Refining a nanobody against a PHP domain protein

Target, a PHP domain-containing protein from Chloroflexota (possibly one domain of it): MPYLEFHIHTKAGSADSSITVDQLGEAAAAQGTHGLVIAEHFRVWTDWERDGFEARWGVRVYPAVEVTTNRGHIIVIGAEPAEKLPGTVEELLPYASSRGHRTIWAHPFRHYFDSIHGSQRPPFEAGLSPEELAQDPMLARADAIEAVNAICTDRENQLAAAVGALLGKPLTLGSDAHELDHVGAQRMEVLALPADIRELGDLLGELRGAAAGPAR

Starting nanobody: QVQLVESGGGLVQAGDSLRLACAASGITLSTYAIGWFRQAPGKEREYIARILSSSGATYYADSVKGRYTISRDNAKNTAYLQMNSLKPEDTANYYCAAVRYILTGNTIELLYYWGQGTQVTVSS

Here is the predicted structure of the unmutated complex.
Amino acid sequence: MPYLEFHIHTKAGSADSSITVDQLGEAAAAQGTHGLVIAEHFRVWTDWERDGFEARWGVRVYPAVEVTTNRGHIIVIGAEPAEKLPGTVEELLPYASSRGHRTIWAHPFRHYFDSIHGSQRPPFEAGLSPEELAQDPMLARADAIEAVNAICTDRENQLAAAVGALLGKPLTLGSDAHELDHVGAQRMEVLALPADIRELGDLLGELRGAAAGPAR
Amino acid sequence: QVQLVESGGGLVQAGDSLRLACAASGITLSTYAIGWFRQAPGKEREYIARILSSSGATYYADSVKGRYTISRDNAKNTAYLQMNSLKPEDTANYYCAAVRYILTGNTIELLYYWGQGTQVTVSS
């Protein structure tokens, strides 16, 4: 069964990443990873970059972008390299839907329990229960919730999984790789490697069973 | 007990059609993604088609695209693979699988059930 890794940043599109494209390709090939969702902060990889990487490393690339918004990070799958994307969740999520793009709300509760937030505005009001957080109308508009992020605490991930389950949303995972030793932190086995972005988007819909757990 | 049973295999001539069936018991097949795979002698198992549980979307490997059609009959708890314009290189043991993705602690894992296979032989 093929392995797919989500949520990776490189020096080619993310200023906070130390991973070169060649380092990523070598690591993914050595680890037996067959597909990578590349979610750069500042751009979407071009068809030439994707094709060159696939030809050199035998690892399929699904170009995406992790958009910084007023309420945290949204991974947008299917956007074109030159496409302008709104910077608020209120505009971005309907826009993405209208274009047939798929969205993952990345690490939604990163720093939720901290007393100190970074330079970002808090995405959610502090002190809410999972049931109260699940009432958020913008969370309901994302196609998927990142329930396991390798840089989040267990508590942050457990909250994301609980809220995503209450919303009935597909649950994803992500390495959120910014350093070479982060690569491969969160991979998933898949039935078949998606041939392109459209098939990847349909795979996200299958991850609803992850939130429900196994049939007995 | 979960069981997937493939049927409909056999010996046919190039250009012929066959319809394979995958009958499920112990699970509700419509809540699973279903894949068809094949394994020719001395080769690794090859993915050939799938139908998704949520959307019902169908996908095919390039080697069978345009010749094979996957479908599902929820009332019979059965999936099908219609195989047209068969070629000698389609000769293989054909397997169905029912699959679901499961969150287990820090990862998402693939839960799957395999059938035992049905042989398809295409003579030239």
């Amino acid at each position: 069964m093929p392995y797919l890794e989500f949520h990776i940043h490189t020096k080619a599109g993310s200023a906070d990443s130390s991973i070169t494209v060649d380092q990523l390709g070598e690591a993914a090939a050595a680890q037996g990873t067959h597909g990578l969702v590349i979610a750069e902060h500042f751009r979407v990889w071009t068809d030439w970059e994707r094709d060159g990487f696939e030809a050199r490393w035998g690892v399929r690339v699904y170009p995406a972008v992790e958009v910084t918004t007023n309420r945290g990070h949204i991974i947008v799958i299917g956007a074109e390299p030159a496409e302008k994307l709104p910077g608020t969740v209120e505009e971005l999520l309907p826009y993405a839907s209208s274009r047939g793009h798929r969205t993952i709300w990345a690490h939604p509760f990163r720093h939720y329990f901290d007393s100190i937030h970074g330079s970002q505005r808090p995405p959610f009001e502090a002190g809410l229960s999972p049931e109260e957080l699940a009432q958020d109308p913008m969370l309901a508009r994302a196609d998927a919730i990142e329930a396991v992020n390798a840089i989040c605490t267990d508590r942050e991930n457990q909250l994301a999984a609980a809220v995503g389950a209450l919303l009935g949303k597909p649950l994803t995972l992500g390495s959120d790789a910014h350093e070479l030793d982060h690569v491969g932190a969160q991979r998933m086995e898949v039935l078949a490697l998606p041939a392109d972005i459209r098939e990847l988007g349909d795979l996200l819909g299958e991850l609803r069973g992850a939130a429900a757990g196994p049939a007995r | 007990q979960v069981q997937l049973v493939e049927s409909g295999g056999g010996l046919v001539q190039a250009g012929d059609s066959l319809r394979l069936a995958c009958a499920a018991s112990g699970i509700t097949l419509s809540t699973y993604a279903i894949g068809w795979f094949r394994q020719a002698p001395g080769k690794e198992r090859e993915y050939i088609a799938r139908i998704l549980s949520s959307s019902g979307a169908t996908y095919y490997a390039d080697s069978v695209k345009g010749r094979y059609t996957i479908s599902r009959d929820n009332a019979k708890n059965t999936a099908y693979l219609q195989m047209n314009s068969l070629k000698p290189e389609d000769t293989a043991n054909y397997y169905c699988a029912a699959v679901r993705y499961i969150l287990t602690g820090n990862t998402i894992e693939l839960l799957y059930y395999w059938g035992q296979g049905t042989q398809v032989t295409v003579s030239s």

The site on the target combines a helical stretch bearing the acidic E199, D202 and E206 with a strand and loop running from Q186 to A192. Hydrophobic side chains, including M188, L191, L203 and L207, line this region, and the N-terminal M1 lies at one edge. The nanobody sets CDR2 against the acidic residues and CDR3 across the hydrophobic surface, while its framework touches L191, A192 and M1. Numbering is sequential along each chain, with no antibody scheme applied.

All structures and effects here come from a prediction model, not from measurement, and real binding may differ. Each round makes replacements in the nanobody and compares the result with the reference, the best design up to that point.

Introduce R50M+L52K into CDR2 and predicted binding declines. R50 forms a salt bridge with the target's E199 and lies against L191 and A192, whereas methionine keeps only L191. Lysine at 52 gains a salt bridge to E206 but gives up the leucine's contact with D202, and neighboring S53 loses its backbone hydrogen bond to E206. The new ion pair apparently does not cover these losses, though neither replacement can be blamed alone.

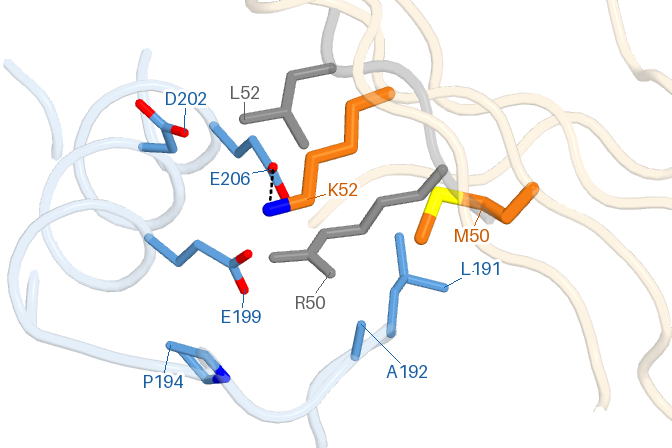
R50M+L52K near the target's L191, A192, E199, D202 and E206, with old side chains in gray, new ones in orange and target residues in blue. Dashes in these pictures mark polar contacts in a single prediction; the description keeps to bonds found in a majority of the models.

For Y101L+I108L, in CDR3, the prediction is strongly unfavorable. In the reference, Y101 nestles among the target's M188, V190, L203, E206 and L207 and hydrogen-bonds to the backbone of L191, while I108 covers T172, L173 and A210. With both changed, the model cannot place the nanobody reliably. Altering two central hydrophobic residues together may spoil the fit, but there are no trustworthy new contacts to say which matters.

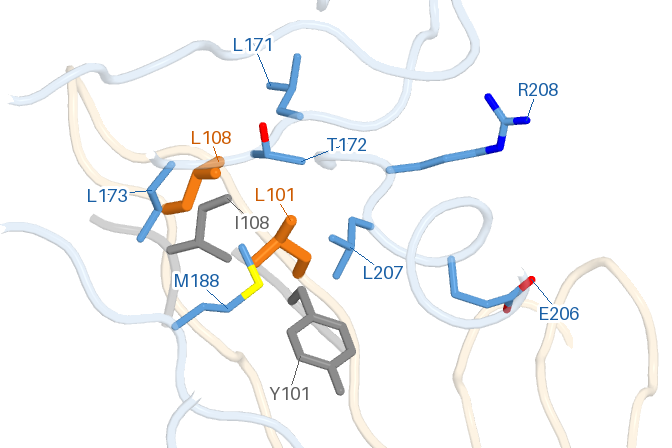
Y101L+I108L, with the target's T172, L173, M188, E206 and L207.

With L52K+Y59F, the nanobody is predicted to bind much less tightly. Y59 in CDR2 rests on the target's E199 and D202 and hydrogen-bonds to D202. Phenylalanine, lacking the hydroxyl, holds no lasting contact, and K52 now touches E206 without forming a salt bridge. Framework contacts with L191 and A192 also go. Both rounds containing L52K fare badly, which casts suspicion on lysine there without isolating it.

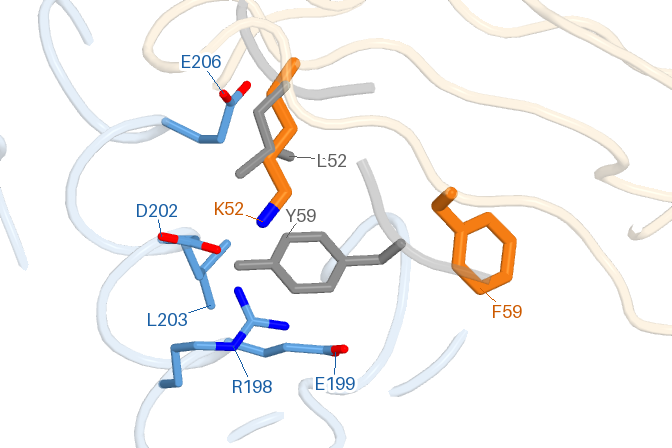
L52K+Y59F, with the target's E199, D202, L203 and E206.

The Y101D variant is dropped, with far weaker predicted binding and no dependable placement on the target. This time a single replacement is responsible. Aspartate puts a short, charged side chain where the ring meets M188, L203 and L207, close to the acidic E206. Lost hydrophobic contact and the cost of burying a carboxylate are the likely reasons.

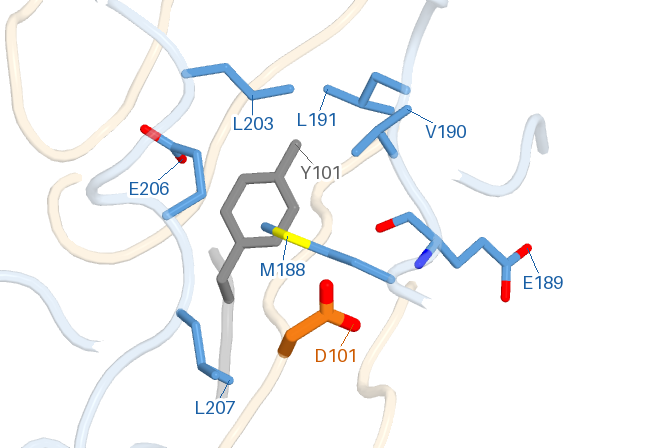
Y101D, with the target's M188, V190, L191, L203, E206 and L207.

Introduce Y32L+T107N and modelled binding falls. Y32 in CDR1 only grazes the target's A215, and leucine just brushes E206. In CDR3, asparagine is as marginal as threonine beside L173 and Q186. These faint contacts do not explain the decline. It may be indirect, since N106 loses its backbone hydrogen bond to Q186, and L110 and W114 come away from M1.

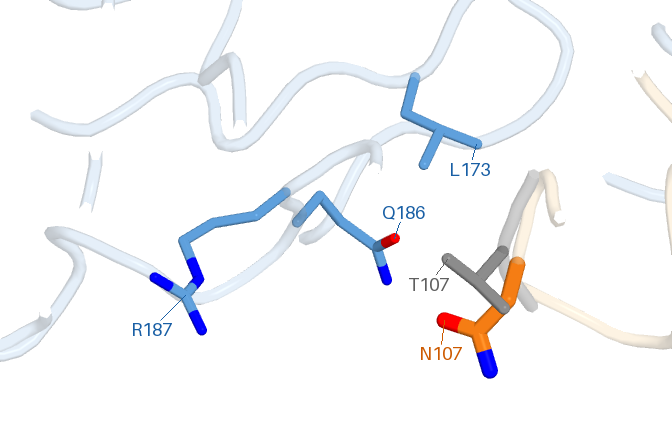
T107N, with the target's L173, Q186 and R187.

N106T has essentially no predicted effect. The backbone hydrogen bond from this CDR3 position to the target's Q186 disappears, and threonine only skims V148, D154 and Q186. That bond seems dispensable in itself, which also makes it a weak explanation for the previous round.

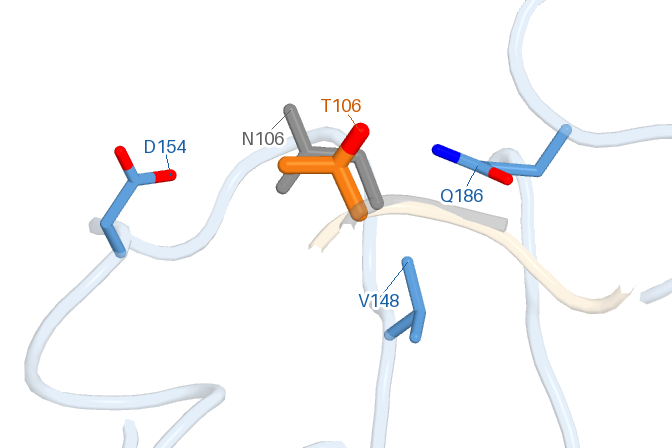
N106T, with the target's V148, D154 and Q186.

With S54K+Y113I, the nanobody appears in the model to bind less tightly. S54 in CDR2 hydrogen-bonds to the target's E206 through both backbone and side chain. Lysine keeps the backbone bond and reaches G205, but brings its positive charge close to R208. At the end of CDR3, isoleucine loses the tyrosine's slight touch on A215. Repulsion from R208 is a plausible cause, although the R50 salt bridge to E199 is also lost and the replacements are not separated.

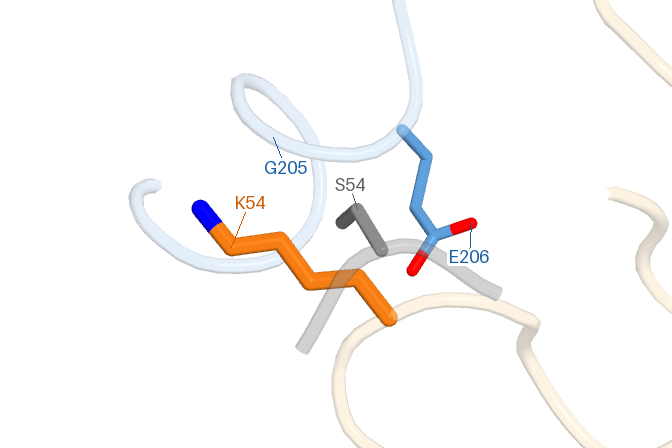
S54K, with the target's G205 and E206.

The S53A variant brings neither gain nor loss in predicted binding. Alanine cannot make the serine's side-chain hydrogen bond to the target's E206, but the backbone bond survives. This part of CDR2 probably holds the glutamate mainly through its main chain.

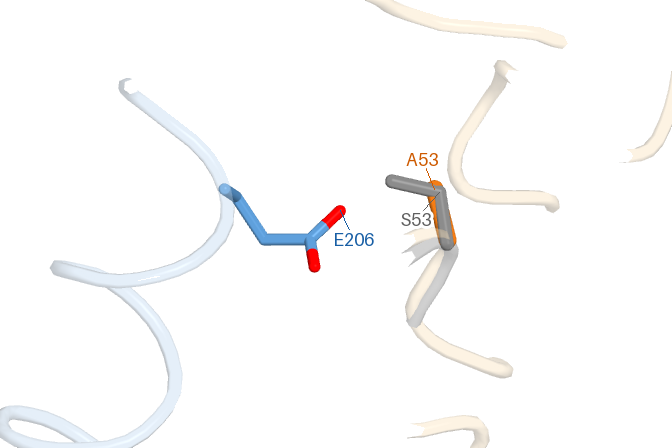
S53A, with the target's E206.

Introduce V99Y+N106W into CDR3 and computed binding stays about where it is. Tyrosine lies on the target's L191, as valine does. Tryptophan adds contact with D154 and retains the backbone bond to Q186. Meanwhile Y101 loses V190 and its hydrogen bond to L191, so the extra bulk may simply trade some contacts for others. The starting design remains the reference.

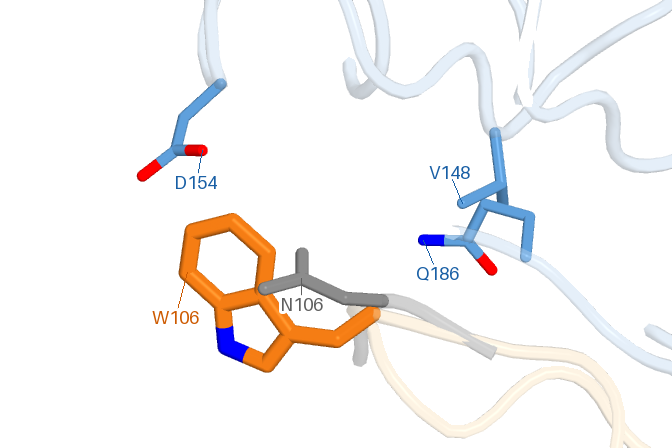
N106W, with the target's V148, D154 and Q186.

For S54Y+T107R, the prediction is favorable. Tyrosine at 54 gives up the serine's side-chain bond to the target's E206 but keeps the backbone one, lies along G205 and R208, and hydrogen-bonds to R208. An uncharged aromatic ring plausibly suits this arginine neighbor better than lysine does. R107 reaches the backbone of A185 with a hydrogen bond, where threonine hardly engages the target. The credit belongs to the pair, and both are carried into the new reference.

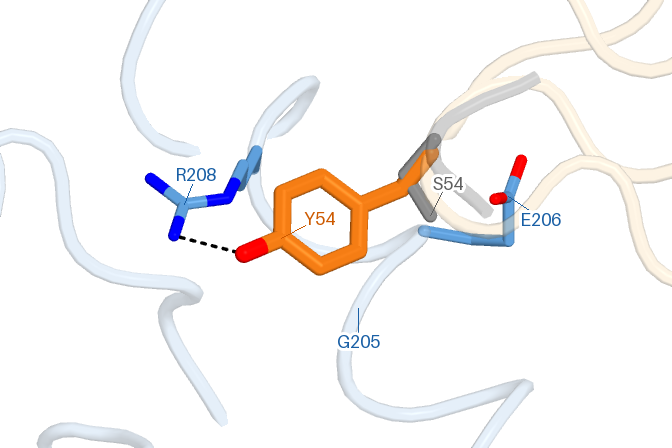
S54Y, with the target's G205, E206 and R208.

With Y59K, the nanobody is expected to bind about as tightly as the reference. The tyrosine's hydrogen bond to the target's D202 gives way to a salt bridge with E199 and contact with A192. However, R50 loses its own bridge to E199, so the glutamate seems merely to change partners. Y59 stays.

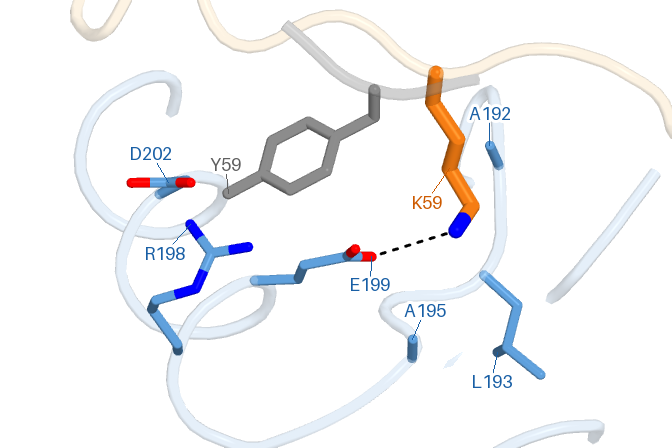
Y59K, with the target's A192, E199 and D202.

The Y112K variant is a keeper, with better predicted binding. Tyrosine at this CDR3 position touches only the target's M1. Lysine preserves that contact and adds a salt bridge to E189 on the strand. Unlike K59, it finds an acid that has no salt bridge from the nanobody yet, which probably explains the gain. R107 loses its bond to A185 without erasing the benefit, and this design becomes the reference.

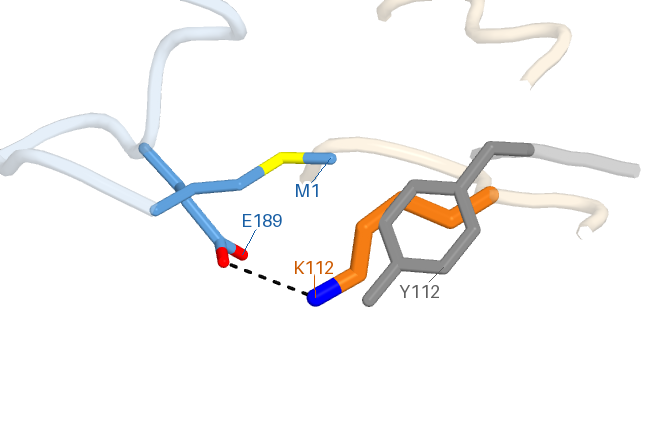
Y112K, with the target's M1 and E189.

Introduce N106R+L110I into CDR3 and the model shows no real shift in binding. In the current reference N106 already hydrogen-bonds to the target's D154, and arginine turns this into a salt bridge. Isoleucine at 110 keeps E189 but loses the leucine's contact with V190, and W114 leaves M1. The effects may cancel, or each may be small. Neither replacement is kept.

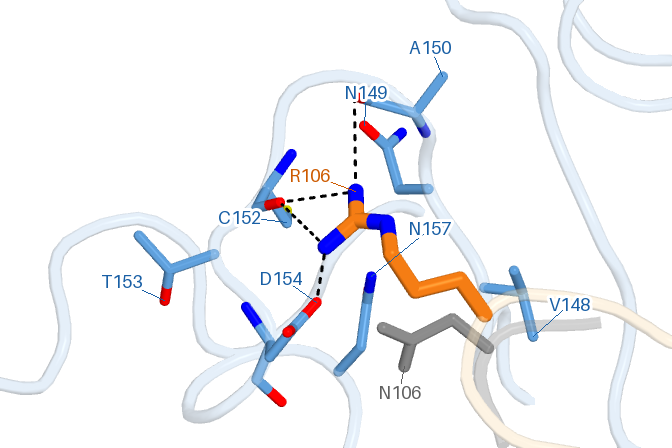
N106R, with the target's V148, D154 and N157.

For L52F+Y101L, the prediction is favorable. Phenylalanine at 52 extends the leucine's footprint on the target's D202 and E206 to include E199 and L203, and nearby S55 gains a hydrogen bond to D202. Leucine at 101 retains M188 and L207 but gives up L203, E206 and the tyrosine's hydrogen bonds. The larger residue at 52 thus takes over surface that the smaller one at 101 vacates, which suggests compensation.

Y101L is also part of the failed second round, so its effect seems to depend on context. Here I108 is intact, F52 is present and the reference has changed, and any of these could matter. Both replacements pass into the new reference.

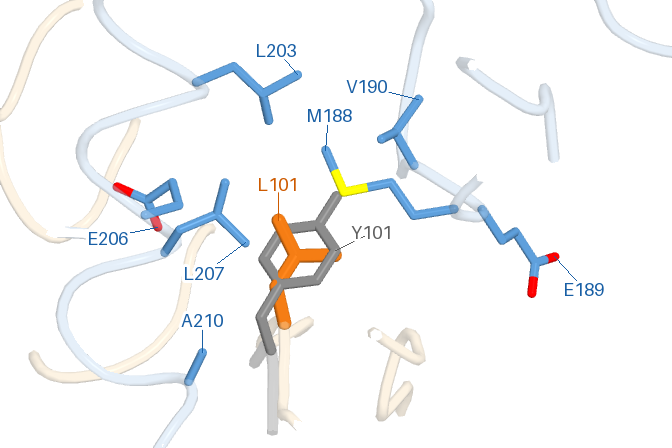
Y101L, with the target's M188, L203, E206 and L207.

With R50I+Y54S, the nanobody is predicted to bind much less tightly. Isoleucine keeps the target's L191 but loses the arginine's salt bridge to E199 and its hydrogen bond to the backbone of A192. Going back to serine at 54 removes the contacts with R208, and in CDR3, L103 detaches from A210. CDR2 probably loses its hold at both ends of the helical stretch, though the share of each replacement is unknown.

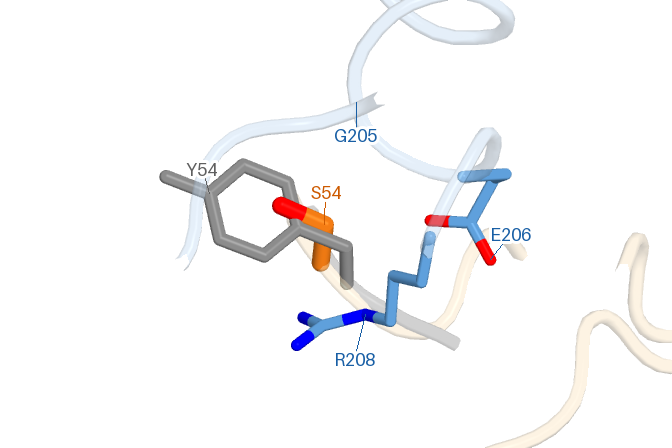
Y54S, with the target's G205, E206 and R208.

The Y59T+L111F variant is dropped, with weaker predicted binding. Threonine still touches the target's E199 but no longer reaches D202. In CDR3, phenylalanine trades the leucine's contact with P214 for a glancing one with A215. The whole nanobody shifts, separating F52 from E199 and breaking the bond from Y54 to R208, so the damage may extend well beyond the two replaced positions.

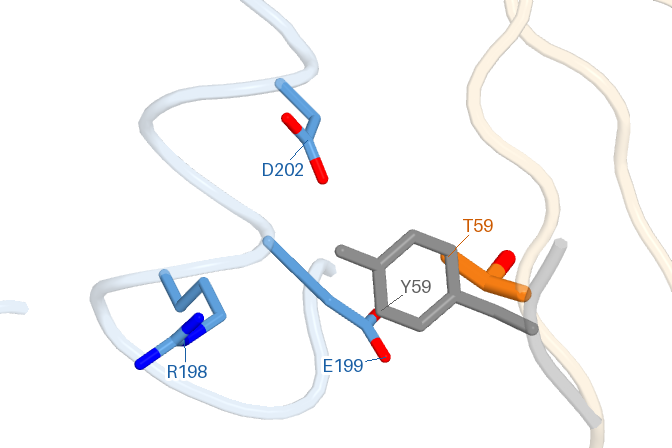
Y59T, with the target's R198, E199 and D202.

The best design overall carries L52F+S54Y+Y101L+T107R+Y112K. It is predicted to bind far better than the start, with a confidently modelled interface.

Final nanobody: QVQLVESGGGLVQAGDSLRLACAASGITLSTYAIGWFRQAPGKEREYIARIFSYSGATYYADSVKGRYTISRDNAKNTAYLQMNSLKPEDTANYYCAAVRLILTGNRIELLKYWGQGTQVTVSS

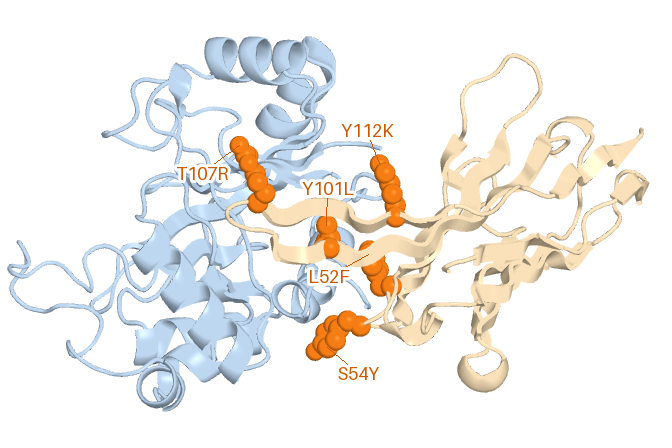
The final complex, with the target in pale blue, the nanobody in pale orange and side chains that differ from the start as orange spheres.

Along the target's helical stretch, the predictions favor a CDR2 that pairs polar anchors with aromatic cover. That means arginine at 50 for E199, phenylalanine at 52 over L203, backbone bonds from 53 and 54 to E206, and tyrosine at 54 against R208. Position 59 does best with a long side chain that can bond to an acid, tyrosine or equally lysine. In CDR3 they favor hydrophobic residues at 101 and 108 over M188 and L207, with leucine at 101 succeeding alongside F52 and I108, and lysine at 112 for E189. R107 is retained but never tested alone, while 53 and 106 appear tolerant.

The predictions argue most clearly against aspartate at 101. From paired replacements, they also caution against nonpolar residues at 50, lysine at 52 or 54, phenylalanine or threonine at 59, and leucine at both 101 and 108. Although much of the site is acidic, added positive charge is not enough in itself, and it helps most clearly where it reaches a free carboxylate while keeping the existing packing.